Engineer: The target is the homologous-pairing protein 2 winged helix domain-containing protein, and the binder is an antibody Fv, numbered sequentially along each chain.

Target: MADSQANSVPRQPGEPPPEQVYAEMNPCEPYSVSNIVDTFEDTSRWTVQRRLNTLVEDGKISKKKHGENRVSYWIPK

Starting design: VH: QVQLVQSGAEVKKPGSSVKVSCKVSGGSIRYLTLNWVRQAPGQGLEWMGRIFPSDGDTNYAQKFQGRVTITADESTSTAYMELSSLRSEDTAVYYCARDSNDYPSDIWGQGTMVTVSS VL: DIQMTQSPSSLSASVGDRVTITCQASQDIDSSLNWYQHKPGKAPNLLISDATKLATGVPSRFSGSGSGTHFTFTISSLQPEDIATYYCQHDDFYSPSTFGQGTKLEIK

In silico complex, binder last:
């Protein structure tokens, strides 16, 4: 059954799906949240972080925390 | 619809510990980020820490480092916040709050009053 | 941990007034700042995320602006139900988060 809202609810500006964030990444290249945010004109840093977290949980990308409270993300081989 | 239901009020003695639970219904706890926030009488909101249940990673405010432990149990969809070495200034209402995919801390539990008195 | 300083600590305004509250971070936090409304006996309510993004169901009279270290929260036309304490919060997802000390808003 479809979404209970009207016929469908258009995606709000600044709310790209995880697949769109994934599409901005090249395999085996490390990215920071800021690197990804810069590719979107209307998407907040917080939204991008949530999308990256979803991709990590789905097994589509990897992350590494550095000792400087920095996190890198990449598509594994 | 996601809801956060917290355990009931507690009265504790100084030097003891308290463990407050936060049950998540209407969704999986694994993919949430859960925060714990408290408010002492006459004081403002104070962030205590968060857990990322998918990998168990935690992050605590420096003030509570060493006294707070946040855990999650996916099998019961419940997160826990344990605060040890209680003092009278730990008397407060304790809240859990979840982050969503698009918003930080947009759903909050009802709060749990913890009273520390001799 | 980052310190968040709100100004003013309290204020009184009339229905229909424009209300402005500011928040200053001890270091550059980009736009990683949220605004909450908190009424006694209730859980805090998210109004604005990421400095400017209005949360779902929040009336359009609420707005936020700023980046870096200086942030502003505005109620364009104060309503009676807006009596509350307002908090800013730094939250960048991974670092420890911090609330400001709060601003108590009263109707005169």
């Amino acid at each position: 059954m479809a979404d209970s809202q009207a016929n469908s609810v258009p995606r709000q500006p600044g709310e790209p799906p995880p697949e769109q964030v994934y599409a901005e990444m090249n395999p085996c290249e490390p990215y920071s949240v800021s690197n990804i945010v810069d590719t979107f004109e209307d998407t907040s840093r917080w939204t991008v972080q949530r999308r990256l977290n979803t991709l990590v949980e789905d097994g589509k990308i990897s992350k590494k925390k550095h000792g400087e409270n920095r996190v890198s993300y990449w598509i594994p081989k | 619809q996601v809801q956060l239901v917290q355990s009931g009020a507690e009265v504790k003695k100084p030097g003891s510990s308290v463990k407050v639970s936060c049950k998540v219904s209407g969704g999986s706890i694994r993919y949430l980020t859960l925060n714990w926030v408290r408010q002492a009488p006459g004081q403002g909101l104070e962030w205590m820490g968060r857990i990322f249940p998918s990998d168990g990673d935690t992050n605590y405010a420096q003030k509570f480092q060493g006294r707070v432990t946040i855990t999650a149990d996916e099998s019961t969809s419940t997160a826990y916040m344990e605060l040890s070495s209680l003092r009278s200034e730990d008397t407060a209402v304790y809240y859990c709050a979840r982050d969503s995919n698009d918003y930080p801390s947009d759903i909050w539990g009802q709060g749990t009053m913890v009273t520390v008195s001799s | 941990d980052i310190q968040m300083t709100q100004s003013p600590s309290s204020l009184s305004a009339s229905v229909g007034d424009r209300v402005t509250i500011t928040c200053q971070a001890s270091q550059d936090i980009d736009s990683s700042l949220n605004w909450y409304q908190h009424k006694p006996g209730k859980a805090p309510n998210l109004l604005i995320s990421d400095a400017t993004k209005l949360a779902t169901g929040v009336p359009s009279r609420f707005s936020g602006s700023g980046s870096g270290t200086h942030f502003t929260f505005t109620i364009s036309s104060l309503q009676p139900e807006d009596i509350a304490t307002y908090y800013c919060q730094h939250d960048d997802f991974y670092s420890p988060s911090t609330f400001g000390q709060g601003t108590k808003l009263e109707i005169k």

How does it sit?

Analyst: All structures and binding effects here are computed, not measured. Antibody residues carry VH or VL; unlabelled residues are the target's. The Fv straddles a target helix. In CDR-H3, VH Pro104 rests against Trp46 and VH Asp102 forms a salt bridge with Arg51. In CDR-L3, VL Phe93 lies across Gln49, Arg50 and Asn53, while VL Tyr94 reaches strand residues Val71 and Tyr73. CDR-H2 aspartates pair with Lys63 and Lys65.

Engineer: What happens with VH G27Y and VL D30E?

Analyst: Predicted affinity is much higher, and both carry forward. In CDR-L1, VL Asp30 has no steady contact, but glutamate forms a salt bridge with Arg45 and a hydrogen bond with Ser34, plausibly through its longer reach. VH position 27 makes no lasting contact either way, though an indirect contribution is possible.

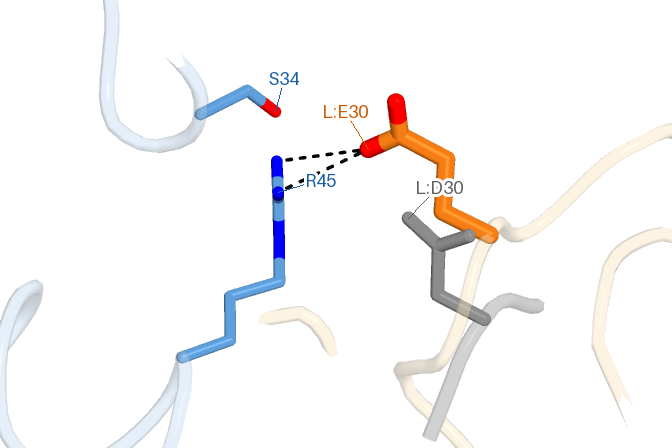
VL D30E near Ser34 and Arg45, with the old side chain gray, the new one orange and target residues blue. Only one of the repeated predictions is pictured each time, with dashes for its possible hydrogen bonds; the discussion ignores those that don't recur across predictions.

Engineer: And VL S31D with VL S95N?

Analyst: Predicted affinity is lower than for the best design so far. VL position 31 only grazes Arg45, even as aspartate. VL Asn95 sits more firmly against Asn69 than serine does, but VL Asp50 loses Arg45 and VH Asn101 loses its hydrogen bond to Arg50, which may outweigh that.

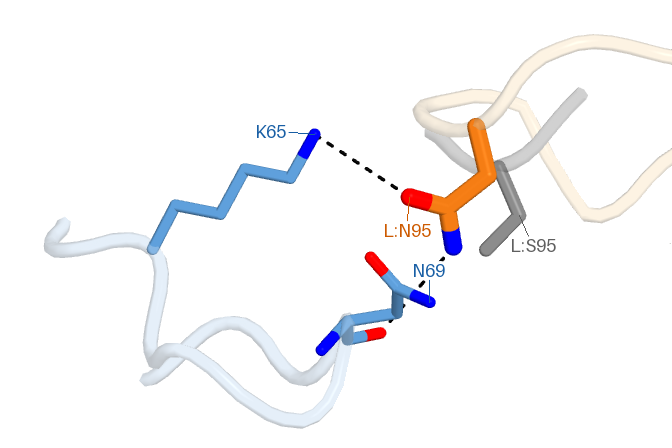
VL S95N beside Lys65 and Asn69.

Engineer: What about VL S32L and VL F93D?

Analyst: This variant has much lower predicted affinity and no reliable placement. Leucine cannot reproduce the hydrogen bond from VL Ser32 to Arg45. Aspartate puts a small, charged group where VL Phe93 covers Trp46, Gln49, Arg50 and Asn53. Either could be costly.

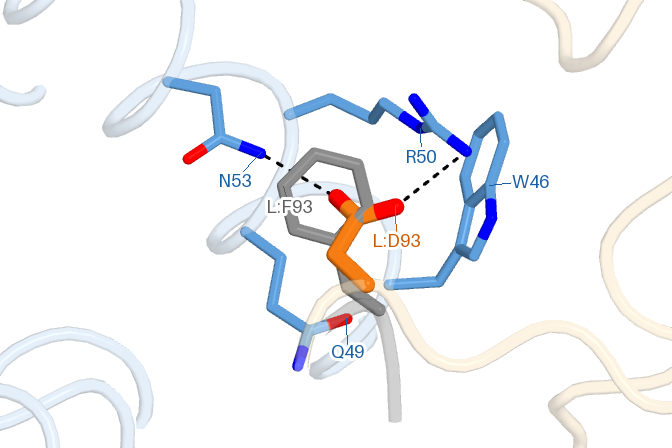
VL F93D with Trp46, Gln49, Arg50 and Asn53.

Engineer: How do VH D102N, VL E30R and VL Y94L fare?

Analyst: Predicted affinity is far lower, with the binding mode unresolved. Asparagine removes the charge pairing VH Asp102 with Arg51, VL Arg30 would face the like-charged Arg45, and leucine lacks the hydroxyl of VL Tyr94, which hydrogen-bonds to Lys63 and Tyr73. Their effects cannot be separated.

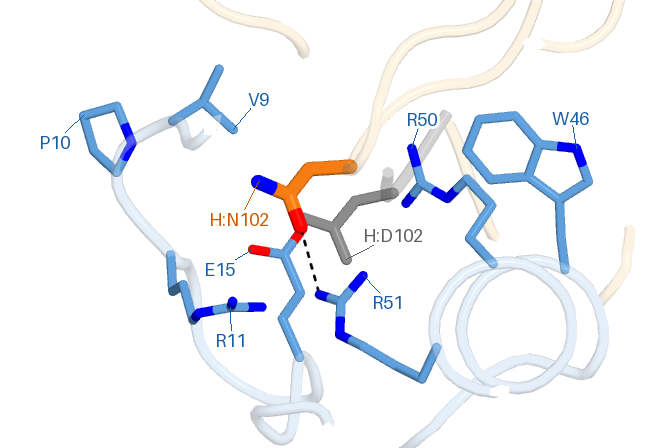
VH D102N among Glu15, Trp46, Arg50 and Arg51.

Engineer: What do VH Y31K and VH P104G do?

Analyst: They give much lower predicted affinity and an uncertain pose. In CDR-H1, VH Tyr31 bonds to Arg50 through its backbone, which lysine could retain, though it brings positive charge close. Glycine removes the VH Pro104 ring from Trp46 and may loosen CDR-H3.

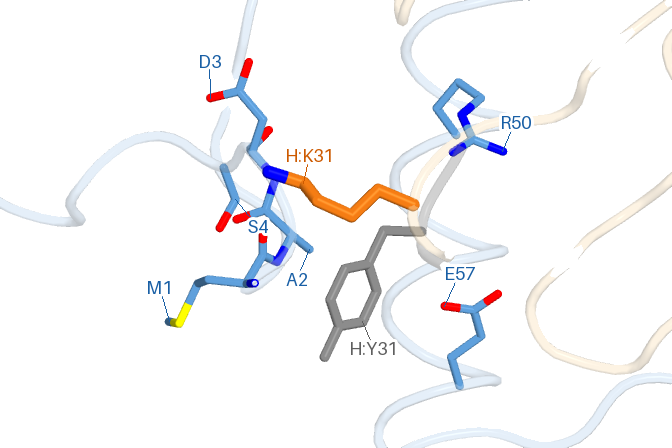
VH Y31K overlaid on the earlier pose, near Met1, Asp3, Arg50 and Glu57.

Engineer: Suppose we combine VL S32L, D91S and F93E.

Analyst: Predicted affinity is again far lower, and no dependable structure emerges. The mutations replace a hydrogen-bond partner of Arg45 and two residues touching Trp46. Both this variant and the earlier one containing VL S32L make VL position 93 acidic, so the cause stays ambiguous.

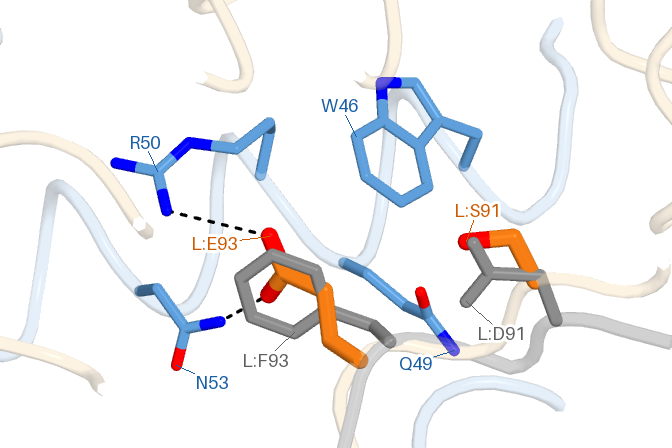
VL F93E and D91S with Trp46, Gln49, Arg50 and Asn53.

Engineer: And VH D102G with VL D50H?

Analyst: The pair leaves predicted affinity much lower and the orientation in doubt. Glycine has nothing to replace the bonds from VH Asp102 to Arg51 and Thr47. In CDR-L2, VL Asp50 fits against Ser44 and bonds to the Arg45 backbone, where histidine may be too bulky.

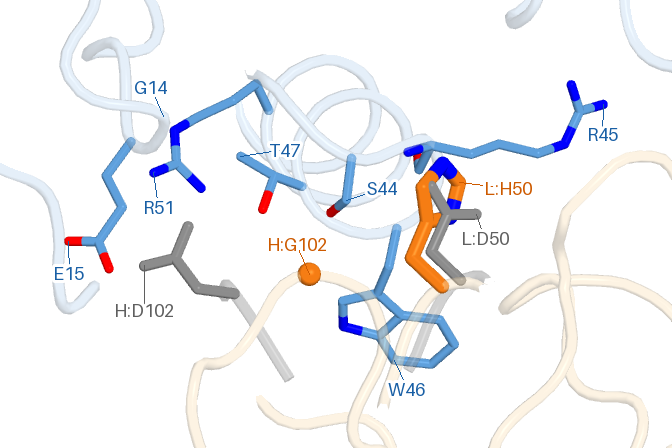
VH D102G and VL D50H overlaid on the earlier pose, around Ser44, Arg45, Thr47 and Arg51.

Engineer: What follows from VH Y31H and VH P104L?

Analyst: Much lower predicted affinity, without a trustworthy pose. Histidine could keep the backbone bond from VH position 31 to Arg50. Leucine is hydrophobic enough for Trp46 but lacks proline's backbone constraint, suggesting that shape matters here.

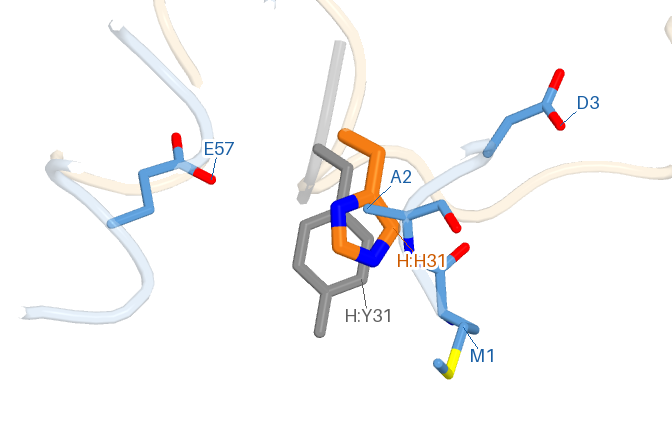
VH Y31H overlaid on the earlier pose, near Met1, Asp3 and Glu57.

Engineer: How about VH R30I with VH P104R?

Analyst: Predicted affinity is far lower, and the Fv has no convincing placement. VH Arg30 has no persistent contact to lose, so suspicion falls on exchanging the compact proline at Trp46 for a long cation beside an arginine-rich helix.

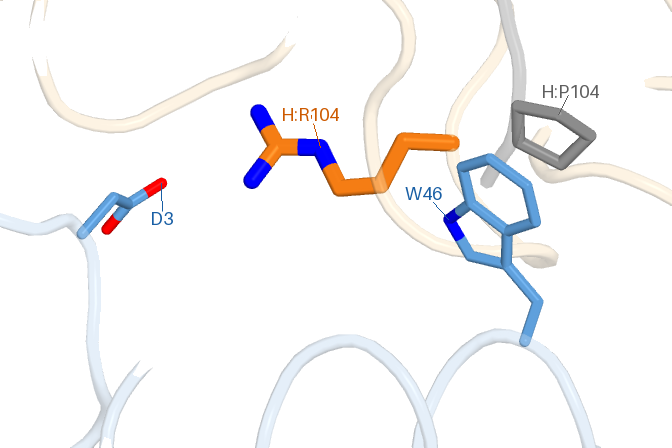
VH P104R overlaid on the earlier pose, with Asp3 and Trp46.

Engineer: What of VH Y31F and VL F93A?

Analyst: Here too, predicted affinity is much lower. The pose shifts: VL Ala93 still touches Trp46 and Gln49 but loses Arg50 and Asn53, while VH Phe31 keeps the backbone bond to Arg50 and adds contact with Glu57. Salt bridges appear at Glu57 and Lys63, apparently without compensating. Alanine may be too small to span the helix.

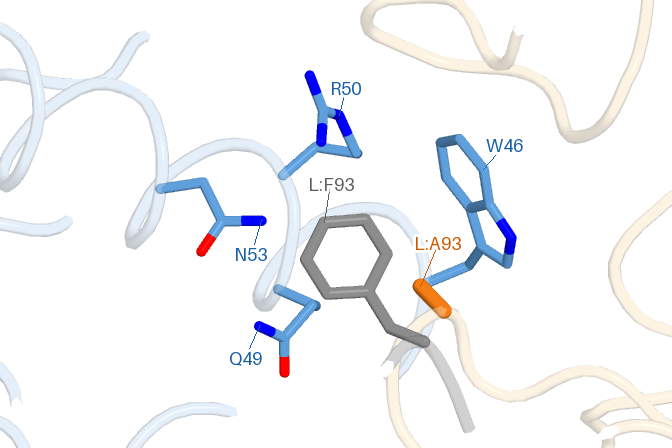
VL F93A against Trp46, Gln49, Arg50 and Asn53.

Engineer: And VH P104A with VL F93L?

Analyst: For this variant, predicted affinity is far lower and the arrangement is uncertain. Both original side chains touch Trp46, and both replacements are smaller, although nonpolar. This pair alone cannot show which matters.

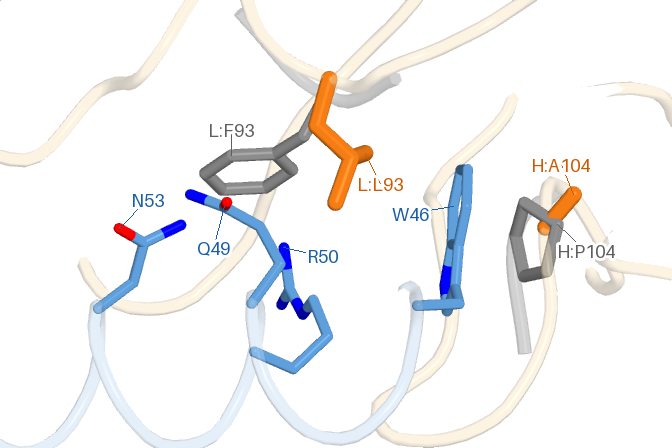
VL F93L and VH P104A around Trp46, Gln49, Arg50 and Asn53.

Engineer: What about VL K53R with VL F93L?

Analyst: Predicted affinity is higher, making this the best design so far. VL Lys53 only brushes Ser44 and Thr47, whereas arginine's broad guanidinium group forms a salt bridge with Glu15 and a hydrogen bond with Thr47. VL Leu93 covers the same helix residues as phenylalanine. That position evidently needs no aromatic ring, which points toward VH P104A as the previous variant's problem.

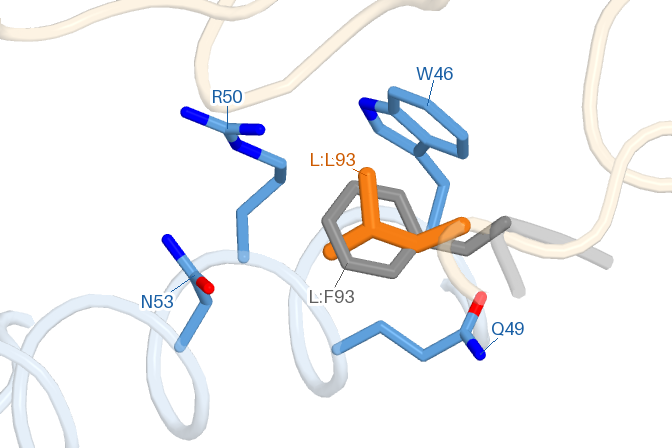
VL F93L alongside Trp46, Gln49, Arg50 and Asn53.

Engineer: From there, what do VH P104W, VL D92H and VL S95Q give?

Analyst: Much lower predicted affinity, with no settled pose. Tryptophan may crowd Trp46 where proline fits. The VL mutations also enlarge the residues that hydrogen-bond to Gln49 and Asn69, so blame may be shared.

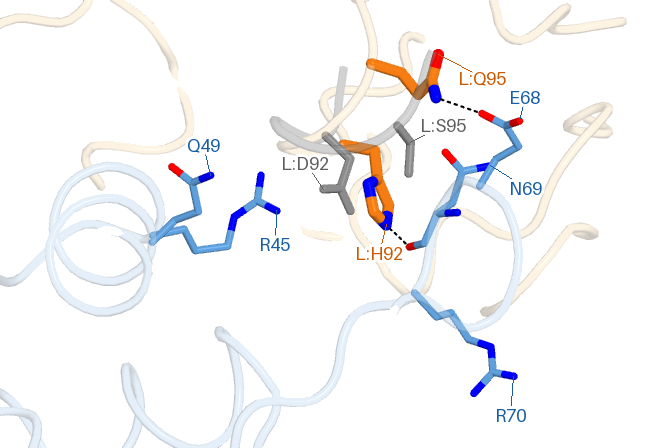
VL D92H and S95Q near Arg45, Gln49, Glu68 and Asn69.

Engineer: And VH N101R, VH D102Y and VL S31E?

Analyst: Predicted affinity is far lower, and the complex is poorly defined. VH Asn101 and VH Asp102 engage Arg50 and Arg51; adding a cation and removing an anion there probably spoils the charge match. VL Ser31 scarcely meets Arg45, so its part is unclear.

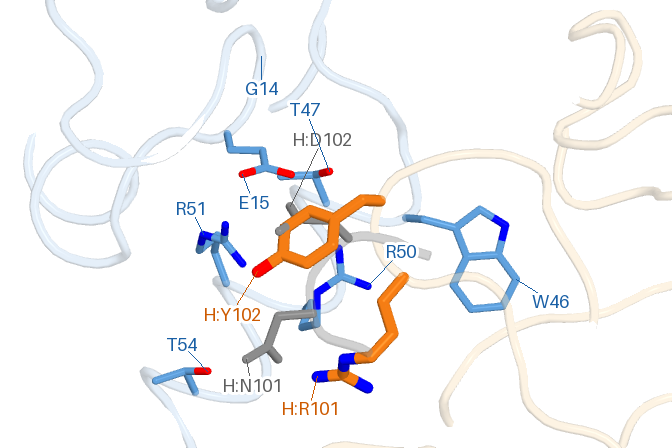
VH D102Y and N101R near Glu15, Thr47, Arg50 and Arg51.

Engineer: How does VH F52W with VL Y94L compare?

Analyst: Its predicted affinity is lower. VH position 52 remains marginal near Asn53. VL Leu94 keeps Val71 and touches Gln49, but loses tyrosine's hydrogen bond to Asn53 and its contact with Lys63. VL Asp92 also loses its bond to Gln49. Tyrosine's reach and hydroxyl seem useful here.

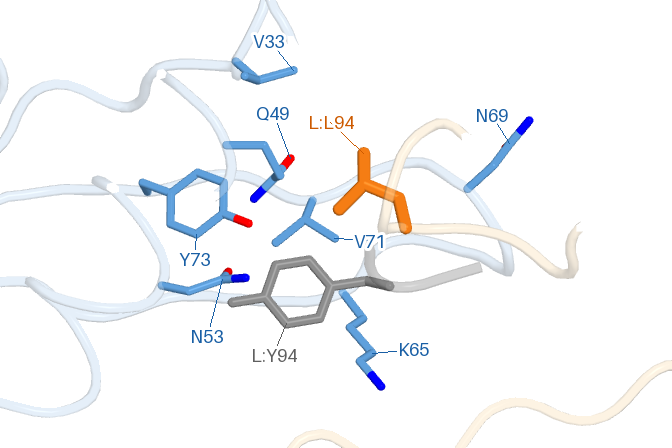
VL Y94L among Gln49, Asn53, Val71 and Tyr73.

Engineer: What happens with VH D57E and VH P104Y?

Analyst: Predicted affinity is much lower, with no credible pose. VH Asp57 has no stable contact in the best design so far, and glutamate preserves its charge. Losing proline beside Trp46 is the likelier cause.

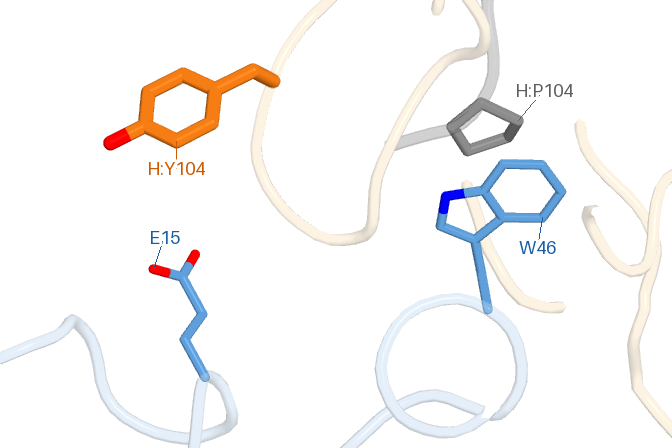
VH P104Y overlaid on the earlier pose, with Glu15 and Trp46.

Engineer: And VH S100D with VL L93V?

Analyst: That combination has far lower predicted affinity and cannot be placed reliably. VH Ser100 bonds to Trp46 through its backbone, so the contacts don't explain any cost of aspartate. Valine is shorter than leucine and may not span the helix from Trp46 to Asn53.

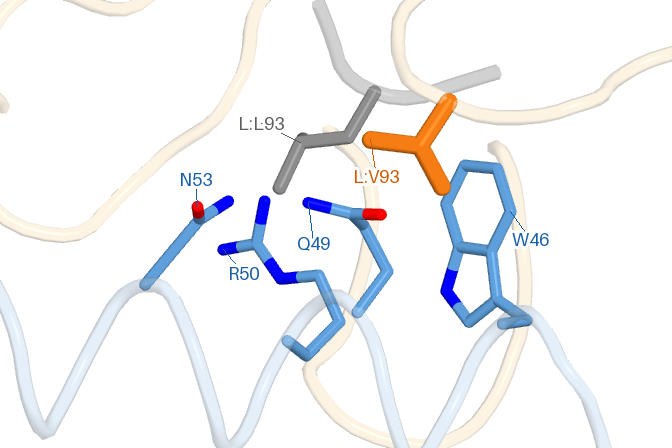
VL L93V facing Trp46, Gln49, Arg50 and Asn53.

Engineer: What about VH N101D, VL S32D and VL D92Q?

Analyst: Predicted affinity is higher, and all three are kept. VH Asp101 turns a hydrogen bond with Arg50 into a salt bridge, and VL Asp32 does likewise at Arg45. VL Gln92 trades aspartate's bond to Gln49 for contact with Asn69, while the VL Leu93 backbone picks up Gln49. Better charge pairing is a plausible explanation, though no mutation is isolated.

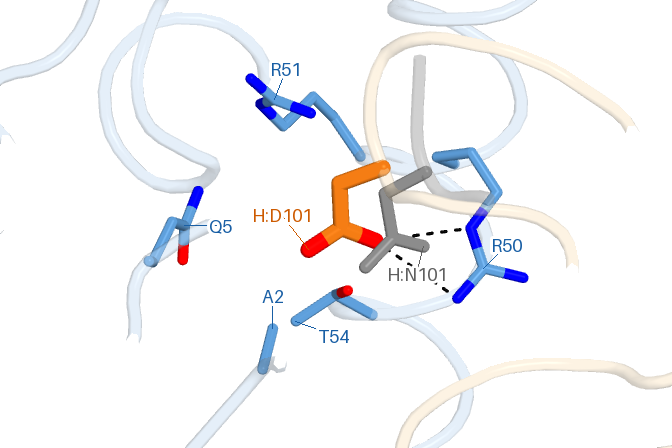
VH N101D near Arg50, Arg51 and Thr54.

Engineer: Which design is best overall?

Analyst: That one, with VH G27Y and N101D plus VL D30E, S32D, K53R, D92Q and F93L. Its predicted affinity is much higher than the start's, and its interface is modelled with confidence.

Final design: VH: QVQLVQSGAEVKKPGSSVKVSCKVSGYSIRYLTLNWVRQAPGQGLEWMGRIFPSDGDTNYAQKFQGRVTITADESTSTAYMELSSLRSEDTAVYYCARDSDDYPSDIWGQGTMVTVSS VL: DIQMTQSPSSLSASVGDRVTITCQASQDIESDLNWYQHKPGKAPNLLISDATRLATGVPSRFSGSGSGTHFTFTISSLQPEDIATYYCQHDQLYSPSTFGQGTKLEIK

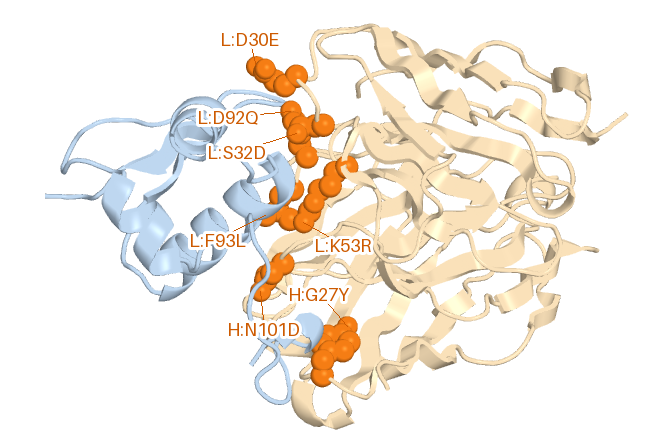
The final complex, with the target pale blue, the binder pale orange and side chains that differ from the start as orange spheres.

Engineer: So what does this target want from a binder?

Analyst: The predictions favor acidic side chains facing the helix arginines: VL Glu30 and VL Asp32 at Arg45, VH Asp101 at Arg50, and VH Asp102 at Arg51. VL Arg53 supplies the opposite charge for Glu15. They also favor proline at VH 104 against Trp46, leucine or phenylalanine at VL 93 across the helix, and tyrosine at VL 94 reaching Asn53 and Val71.

They disfavor positive charge facing those arginines, removing the acid at VH 102, small or acidic residues at VL 93, and replacing VH Pro104. Every variant lacking that proline has much lower predicted affinity. Since mutations always come in groups, these preferences remain inferences.